Side-chain swaps in a nanobody against cytidine deaminase

The target is cytidine deaminase from the Terrabacteria group: MKTAIKDELINEAKRVRQNAYAPYSKFKVGAAVLGEDSKIYTGCNVENVALGLSICAERSAIVHAFSEGCRHMTHIAIVTDHNTPCSPCGICRQVLYEFNPDMIVYLANLEGQVIEKTAKELLPLAFERLRLE

The starting nanobody, numbered sequentially along its chain, is: QVQLQESGGGLVQAGGSLRLSCAASGTISSDYSMGWYRQAPGKEREFVATILSSGETYYADSVKGRFTISRDNAKNTVYLQMNSLKPEDTAVYYCAVVLKGGYLREYWGQGTQVTVSS

In silico complex, binder last:
């Protein structure tokens, strides 16, 4: 039964996805993070003709949360328009991992399919700070 | 604390229409969404429709084009207009509210039965 907040997160990601700027890939993505403050912060992808300067939806949502003073996030929904839910790219997986390896990630499409993973499941053997002892 | 009261369920013939209402009372911030879920006997509860605090609406694929969700903010009431009803729409319909203006919280109604006969 505890599904309405999960659906709210996914639906907020669907809403913000509509604002994506994706003229180069034509692939619009929306993201919504749930903060420790029990608030939702949204972001969508914003591309650049210099593709390496593009900002993914996941990163956009996370920096939105930080800009509002929220430094800890527990869940993220990522919504794409594909017949199967799409995983974040490697850069965005590393971004999620940086802030919470245990972050719960909902990968959803517009057709009701949802896959649940953790940030660490999406990025096995993630880059971490080297320890020299 | 939020209390939800569903109404408008009942028996209707296939092809008919019903309008469900859900009135929210208690301490409610202005930043909330309201929606509908349904559960048929022996099945898991499934999402039907929601209206976000922004006013955007989302529907399950199975009801798109037949059901319309709307909200009266002055009454803190959400409506589900169900047209072209089918026997497979038979279920207990539950109202849910997600409050967002403080800690994120969900509240559920007790449900109202909708039965569609062929």
């Amino acid at each position: 039964m505890k599904t309405a907040i999960k659906d709210e997160l996914i639906n907020e990601a669907k809403r913000v996805r509509q604002n994506a700027y994706a003229p180069y890939s034509k692939f619009k993505v929306g993201a919504a993070v749930l903060g420790e403050d029990s608030k939702i912060y949204t972001g969508c992808n914003v591309e650049n003709v210099a593709l390496g300067l593009s900002i993914c939806a996941e990163r956009s949502a996370i920096v939105h949360a930080f800009s509002e003073g929220c430094r800890h996030m527990t869940h993220i929904a990522i919504v794409t328009d594909h017949n199967t839910p799409c995983s974040p790219c490697g850069i965005c997986r590393q971004v999620l991992y940086e802030f919470n390896p245990d972050m719960i990630v909902y990968l959803a499409n517009l057709e009701g399919q949802v896959i649940e993973k953790t940030a660490k499941e999406l990025l096995p053997l993630a880059f971490e700070r080297l320890r020299l002892e | 604390q939020v209390q939800l009261q569903e109404s408008g369920g009942g028996l209707v013939q296939a092809g008919g229409s019903l309008r469900l209402s859900c009135a929210a009372s208690g301490t409610i911030s202005s930043d909330y969404s309201m929606g509908w879920y349904r559960q048929a006997p022996g099945k898991e509860r499934e999402f039907v429709a929601t209206i976000l605090s922004s006013g955007e609406t989302y529907y399950a694929d199975s009801v798109k084009g037949r059901f319309t969700i709307s909200r009266d903010n002055a009454k803190n009431t959400v409506y589900l207009q169900m047209n072209s009803l089918k026997p497979e729409d038979t279920a207990v319909y539950y109202c849910a509210v997600v409050l967002k203006g403080g800690y994120l919280r969900e509240y559920w109604g007790q449900g109202t039965q909708v039965t569609v006969s062929s």

All structures and effects on binding described here are computed predictions, not laboratory measurements.

1. The starting nanobody is the first template, meaning the best design so far. Tyr103His+Arg105Ser alters its CDR3, where Tyr103 rests on target Ser38 and Arg105 grazes target Ile5. The mutant is predicted to grip the target far less firmly than the template. No reliable bound arrangement emerges, so contacts cannot show which swap is responsible.

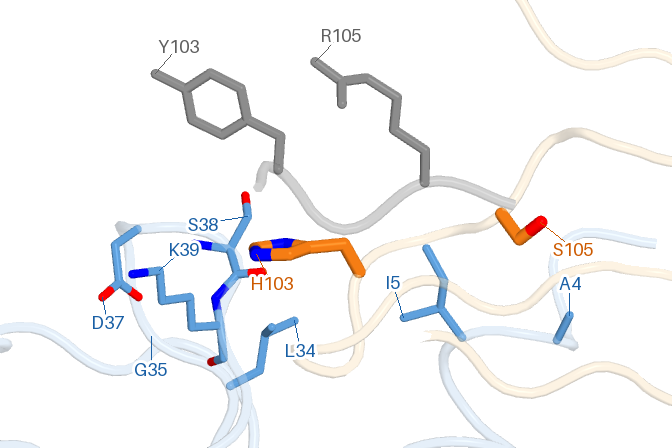
Tyr103His+Arg105Ser overlaid on the template's pose near target Ile5 and Ser38, with old side chains gray, new ones orange and target residues blue. The close-ups each come from a single predicted structure, whose polar contacts are dashed; the text counts only contacts that most of the models share.

2. Tyr58Ser+Tyr103Pro removes two rings. Tyr58 in CDR2 lies against target Asn11, Lys14 and Arg15, hydrogen bonding to the Arg15 backbone, while Tyr103 meets target Ser38. If these swaps are made, binding is likely to be comparable, and the template stays. Ser58 hydrogen bonds to target Asn11 and Lys14, perhaps offsetting the lost packing, and Pro103 only brushes target Asp37 and Ser38.

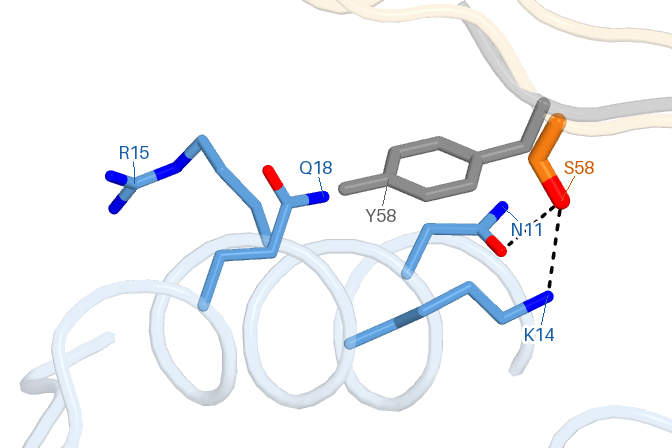
Tyr58Ser beside target Asn11, Lys14 and Arg15.

3. In Gly102Asn+Tyr103Met, the outgoing glycine skims the target's Asp37 to Lys39 segment and the tyrosine leans on Ser38 within it. Following these swaps, the nanobody is expected to bind more tightly, and it becomes the template. Met103 keeps the contact with target Ser38, while Asn102 remains at the fringe. Such similar contacts do not explain the gain.

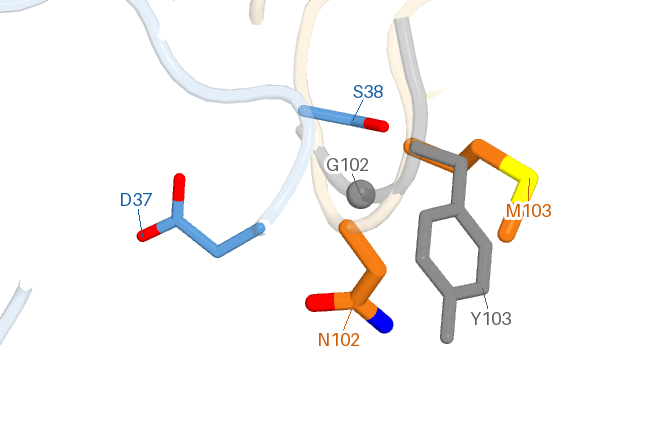
Gly102Asn+Tyr103Met beside target Asp37 and Ser38.

4. Leu52Phe+Met103Arg replaces a CDR2 leucine touching target Asn11 and Arg15, and the methionine on target Ser38. Under these swaps, predicted binding is better, and both are carried forward. Phe52 covers target Glu12 as well as Asn11 and Arg15, and Arg103 stays on target Ser38. Framework Arg45 and Phe47 pick up target Met1 and Asp7, respectively, though some other contacts lapse and binder Asp31 nears the like-charged target Glu12. The broad ring may fit the helix better, or arginine may suit the nearby acidic target Asp37.

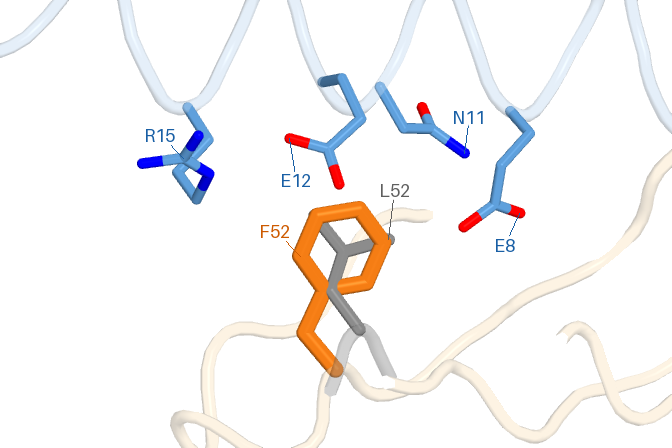
Leu52Phe against target Asn11, Glu12 and Arg15.

5. Thr50Arg+Tyr58Phe+Arg103Gly changes a threonine just reaching target Asn11, the tyrosine on target Asn11, Lys14 and Arg15, and the arginine on target Ser38. For this mutant, the computed strength of binding shrinks sharply, and the template is kept. The nanobody cannot be placed with confidence. Arginine may be too bulky at position 50, or glycine may loosen CDR3, but the effects cannot be separated.

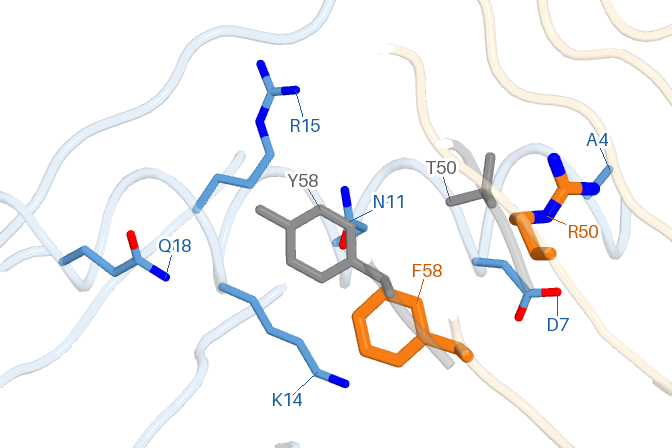
Thr50Arg+Tyr58Phe near target Asp7, Asn11, Lys14 and Arg15.

6. Consider Val98Ile+Arg103Pro, where the valine sits against target Glu8 and the arginine against target Ser38. The pair hurts predicted binding and is dropped. Ile98 still meets target Glu8, but Pro103 scarcely reaches target Ser38. Despite some new CDR3 packing, the framework loses its hold on target Met1 and the hydrogen bond from its Tyr37 to target Asp7. The added bulk or the rigid proline may shift how the nanobody sits.

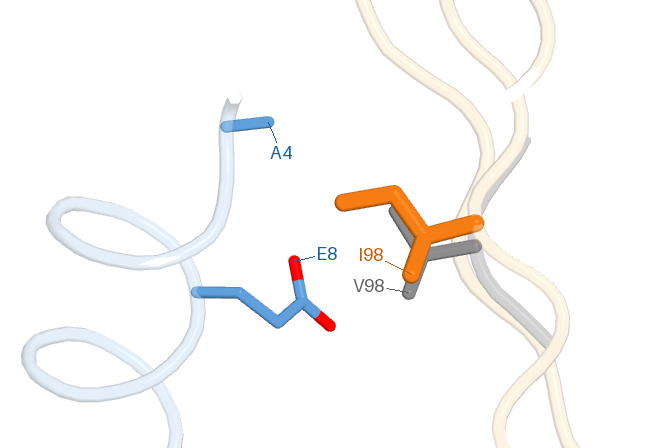
Val98Ile beside target Ala4 and Glu8.

7. Val98Asn+Lys100Phe replaces two residues lying against target Glu8, of which Lys100 also forms salt bridges with target Glu8 and Glu12. This yields a nanobody modelled to hold the target far less firmly, so the template stands. No convincing complex is found. Phenylalanine cannot pair with the glutamates, a plausible cause, although a polar asparagine at position 98 may also be costly.

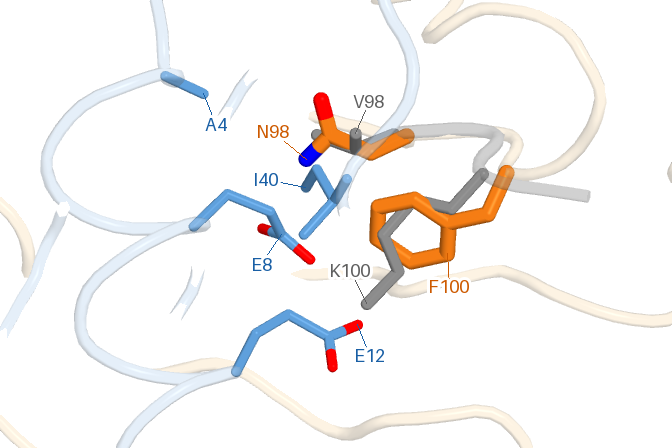
Val98Asn+Lys100Phe overlaid on the template's pose near target Glu8 and Glu12.

8. Ser33Gly+Glu106Asp alters two hydrogen-bonding residues. Ser33 in CDR1 bonds to target Glu8, and Glu106 bonds to the backbone of target Ala4 while touching Thr3 beside it. If these swaps are made, binding is expected to be much poorer, and neither is kept. The binding orientation becomes uncertain. Glycine has no hydroxyl to offer, and aspartate, one methylene shorter than glutamate, may fail to reach the start of the target helix.

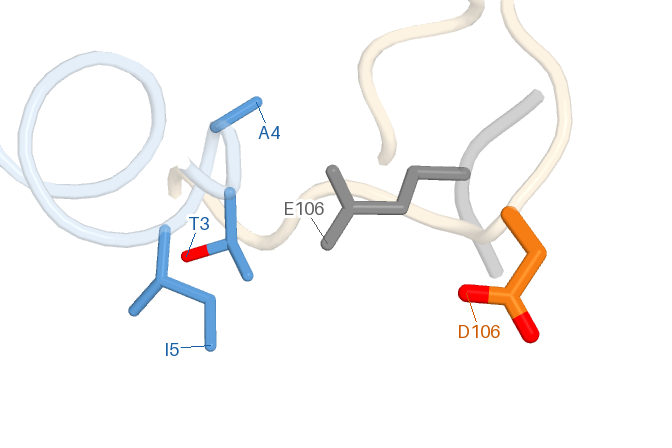
Glu106Asp overlaid on the template's pose near target Thr3, Ala4 and Ile5.

9. Tyr58Leu+Val98Phe+Lys100Arg changes the ring on target Asn11, Lys14 and Arg15, the valine on target Glu8, and the lysine bridging target Glu8 and Glu12. Following these swaps, the nanobody is predicted to bind far less tightly, and the template remains. There is no dependable pose to inspect. Retaining the positive charge at position 100 is not enough here, perhaps because Phe98 or the larger Arg100 crowds the helix.

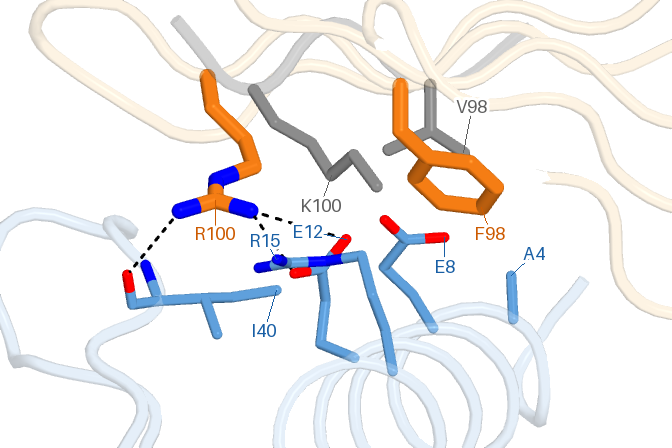
Val98Phe+Lys100Arg near target Ala4, Glu8 and Glu12.

10. In Glu56Gln+Arg103His, the original CDR2 glutamate lies along target Arg15 and hydrogen bonds to target Gln18, while the arginine contacts target Ser38. Under these swaps, modelled binding is far worse, and the mutant is set aside. Its position on the target is unresolved. Either lost charge could matter, and histidine at 103 draws some suspicion because mutant 1 also carries it.

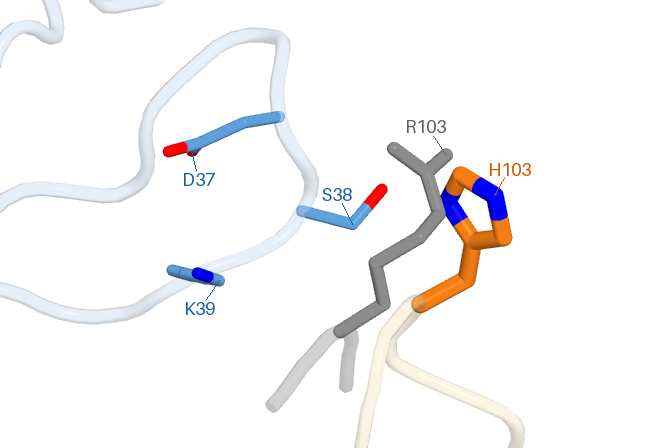
Arg103His near target Asp37, Ser38 and Lys39.

11. Tyr32Asn+Tyr58Phe+Leu104Tyr spans all three CDRs. Tyr32 has no lasting target contact, Tyr58 covers target Asn11, Lys14 and Arg15, and Leu104 touches target Ile40 and pairs backbone to backbone with target Ser38. For this mutant, the predicted strength of binding grows, making it the template. Tyr104 retains leucine's contacts, adds packing against target Ile5, Glu8 and Ser38, and hydrogen bonds to the Ile5 backbone. Phe58 keeps target Asn11 and Lys14, while binder Glu56 loses its bond to target Gln18. Tyrosine plausibly fills the space between the target's helix and strand, though the other swaps may share the credit.

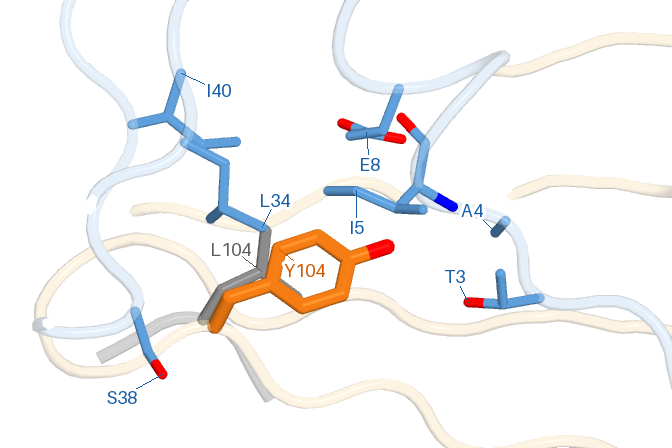
Leu104Tyr among target Ile5, Glu8, Ser38 and Ile40.

12. Take Ser33His+Tyr104Leu, which replaces the serine bonded to target Glu8 and the tyrosine lodged among target Ile5, Glu8, Ser38 and Ile40. It greatly hurts computed binding and is discarded. No trustworthy pose results. Since earlier templates accommodate Leu104, the likelier cause is histidine, which may be too large for serine's place beside the glutamate.

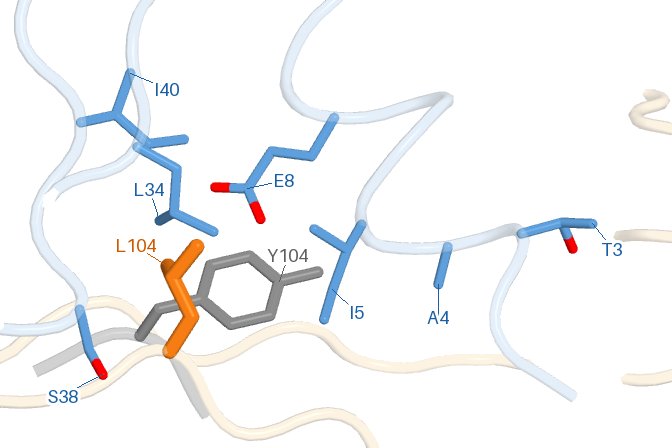
Tyr104Leu among target Ile5, Glu8, Ser38 and Ile40.

13. Phe52Tyr+Phe58Tyr adds a hydroxyl to each of two rings, the first on target Asn11, Glu12 and Arg15, the second on target Asn11 and Lys14. The resulting nanobody is predicted to grip much less firmly, leaving the template in place. Yet Tyr52 gains a hydrogen bond to target Glu8, Tyr58 regains target Arg15, and binder Glu56 forms a salt bridge with that arginine. These contacts do not account for the loss. Earlier templates carry Tyr58, so the hydroxyl at 52 is more suspect, perhaps because burying it costs more than its bond returns.

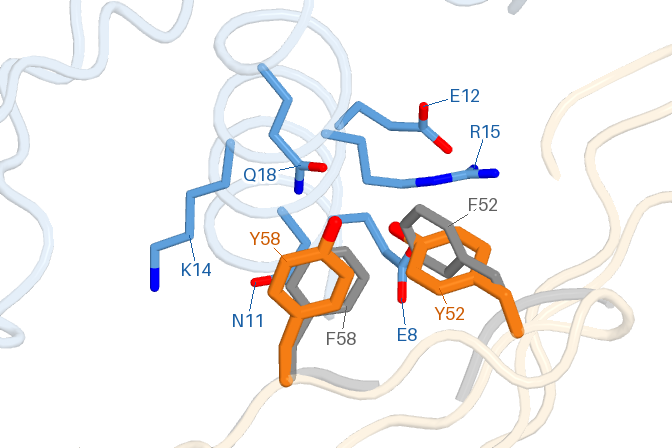
Phe52Tyr+Phe58Tyr along target Glu8, Asn11, Glu12, Lys14 and Arg15.

14. Val98Ile+Glu106Ile changes the valine on target Glu8 and the glutamate that now hydrogen bonds to target Thr3 and the Ala4 backbone. If both swaps are made, binding is expected to be far poorer, and neither is adopted. Ile98 preserves valine's contact, but Ile106 only grazes target Ala4. A carboxylate suits the exposed backbone amides at the start of a helix, so its removal probably matters, although Ile98 also appears in the weakened mutant 6.

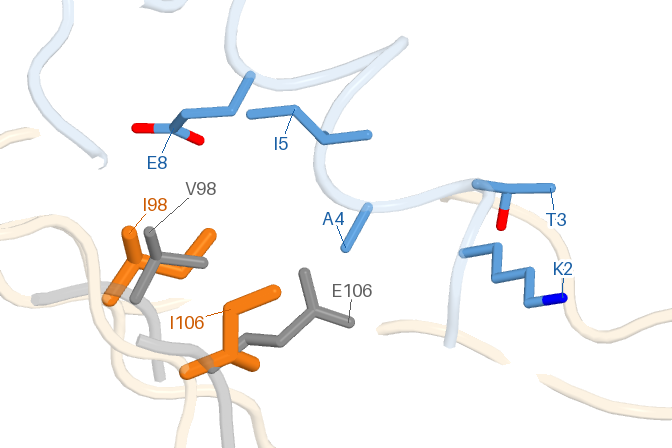
Val98Ile+Glu106Ile near target Thr3, Ala4 and Glu8.

15. Phe58Ser+Arg103His replaces the ring against target Asn11 and Lys14 and the arginine against target Ser38. Following these swaps, the nanobody is predicted to bind far less tightly, and the template is retained. Ser58 trades packing for a hydrogen bond to target Asn11, while His103 rests on target Ser38 and bonds to the Asp37 backbone. Ser58 is tolerated in mutant 2, whereas every His103 mutant fares badly. This points tentatively to histidine, though its contacts reveal no defect.

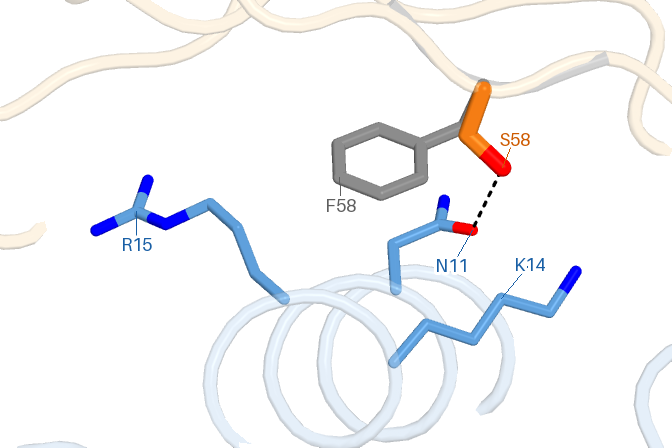
Phe58Ser beside target Asn11, Lys14 and Arg15.

The best design overall is mutant 11, predicted to bind far better than the starting nanobody through a confidently modelled interface. It carries Tyr32Asn+Leu52Phe+Tyr58Phe+Gly102Asn+Tyr103Arg+Leu104Tyr, and its sequence is: QVQLQESGGGLVQAGGSLRLSCAASGTISSDNSMGWYRQAPGKEREFVATIFSSGETFYADSVKGRFTISRDNAKNTVYLQMNSLKPEDTAVYYCAVVLKGNRYREYWGQGTQVTVSS

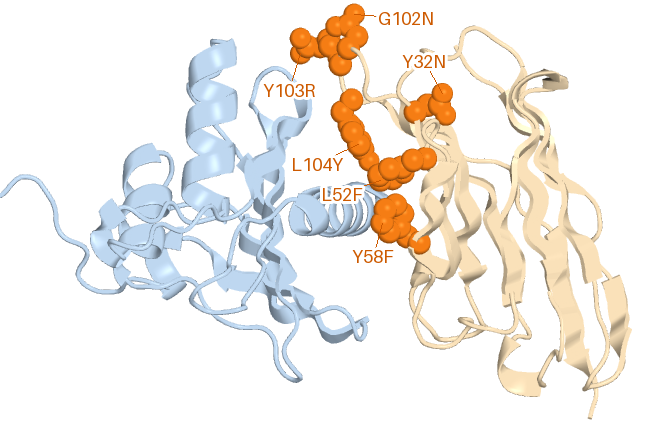
The final complex, with the target pale blue, the nanobody pale orange and side chains that differ from the start as orange spheres.

The predictions favor a binder that follows the target helix from Ala4 to Arg15 and reaches the neighboring strand at Ser38 and Ile40. Its polar anchors are a small hydroxyl side chain at 33 for target Glu8, lysine at 100 for target Glu8 and Glu12, and glutamate at 106 for the start of the helix. Around these, the preferred packing comes from a compact valine at 98, phenylalanines at 52 and 58, and tyrosine at 104, supported by framework Tyr37, Phe47 and Trp108. Position 103 does well with a long, flexible arginine or methionine.

The predictions disfavor mutants with histidine at 103, tyrosine at 52, extra bulk at 98 or altered polar anchors, and added hydrogen bonds do not guarantee a gain. Because every mutant combines swaps, each single-position preference remains an inference.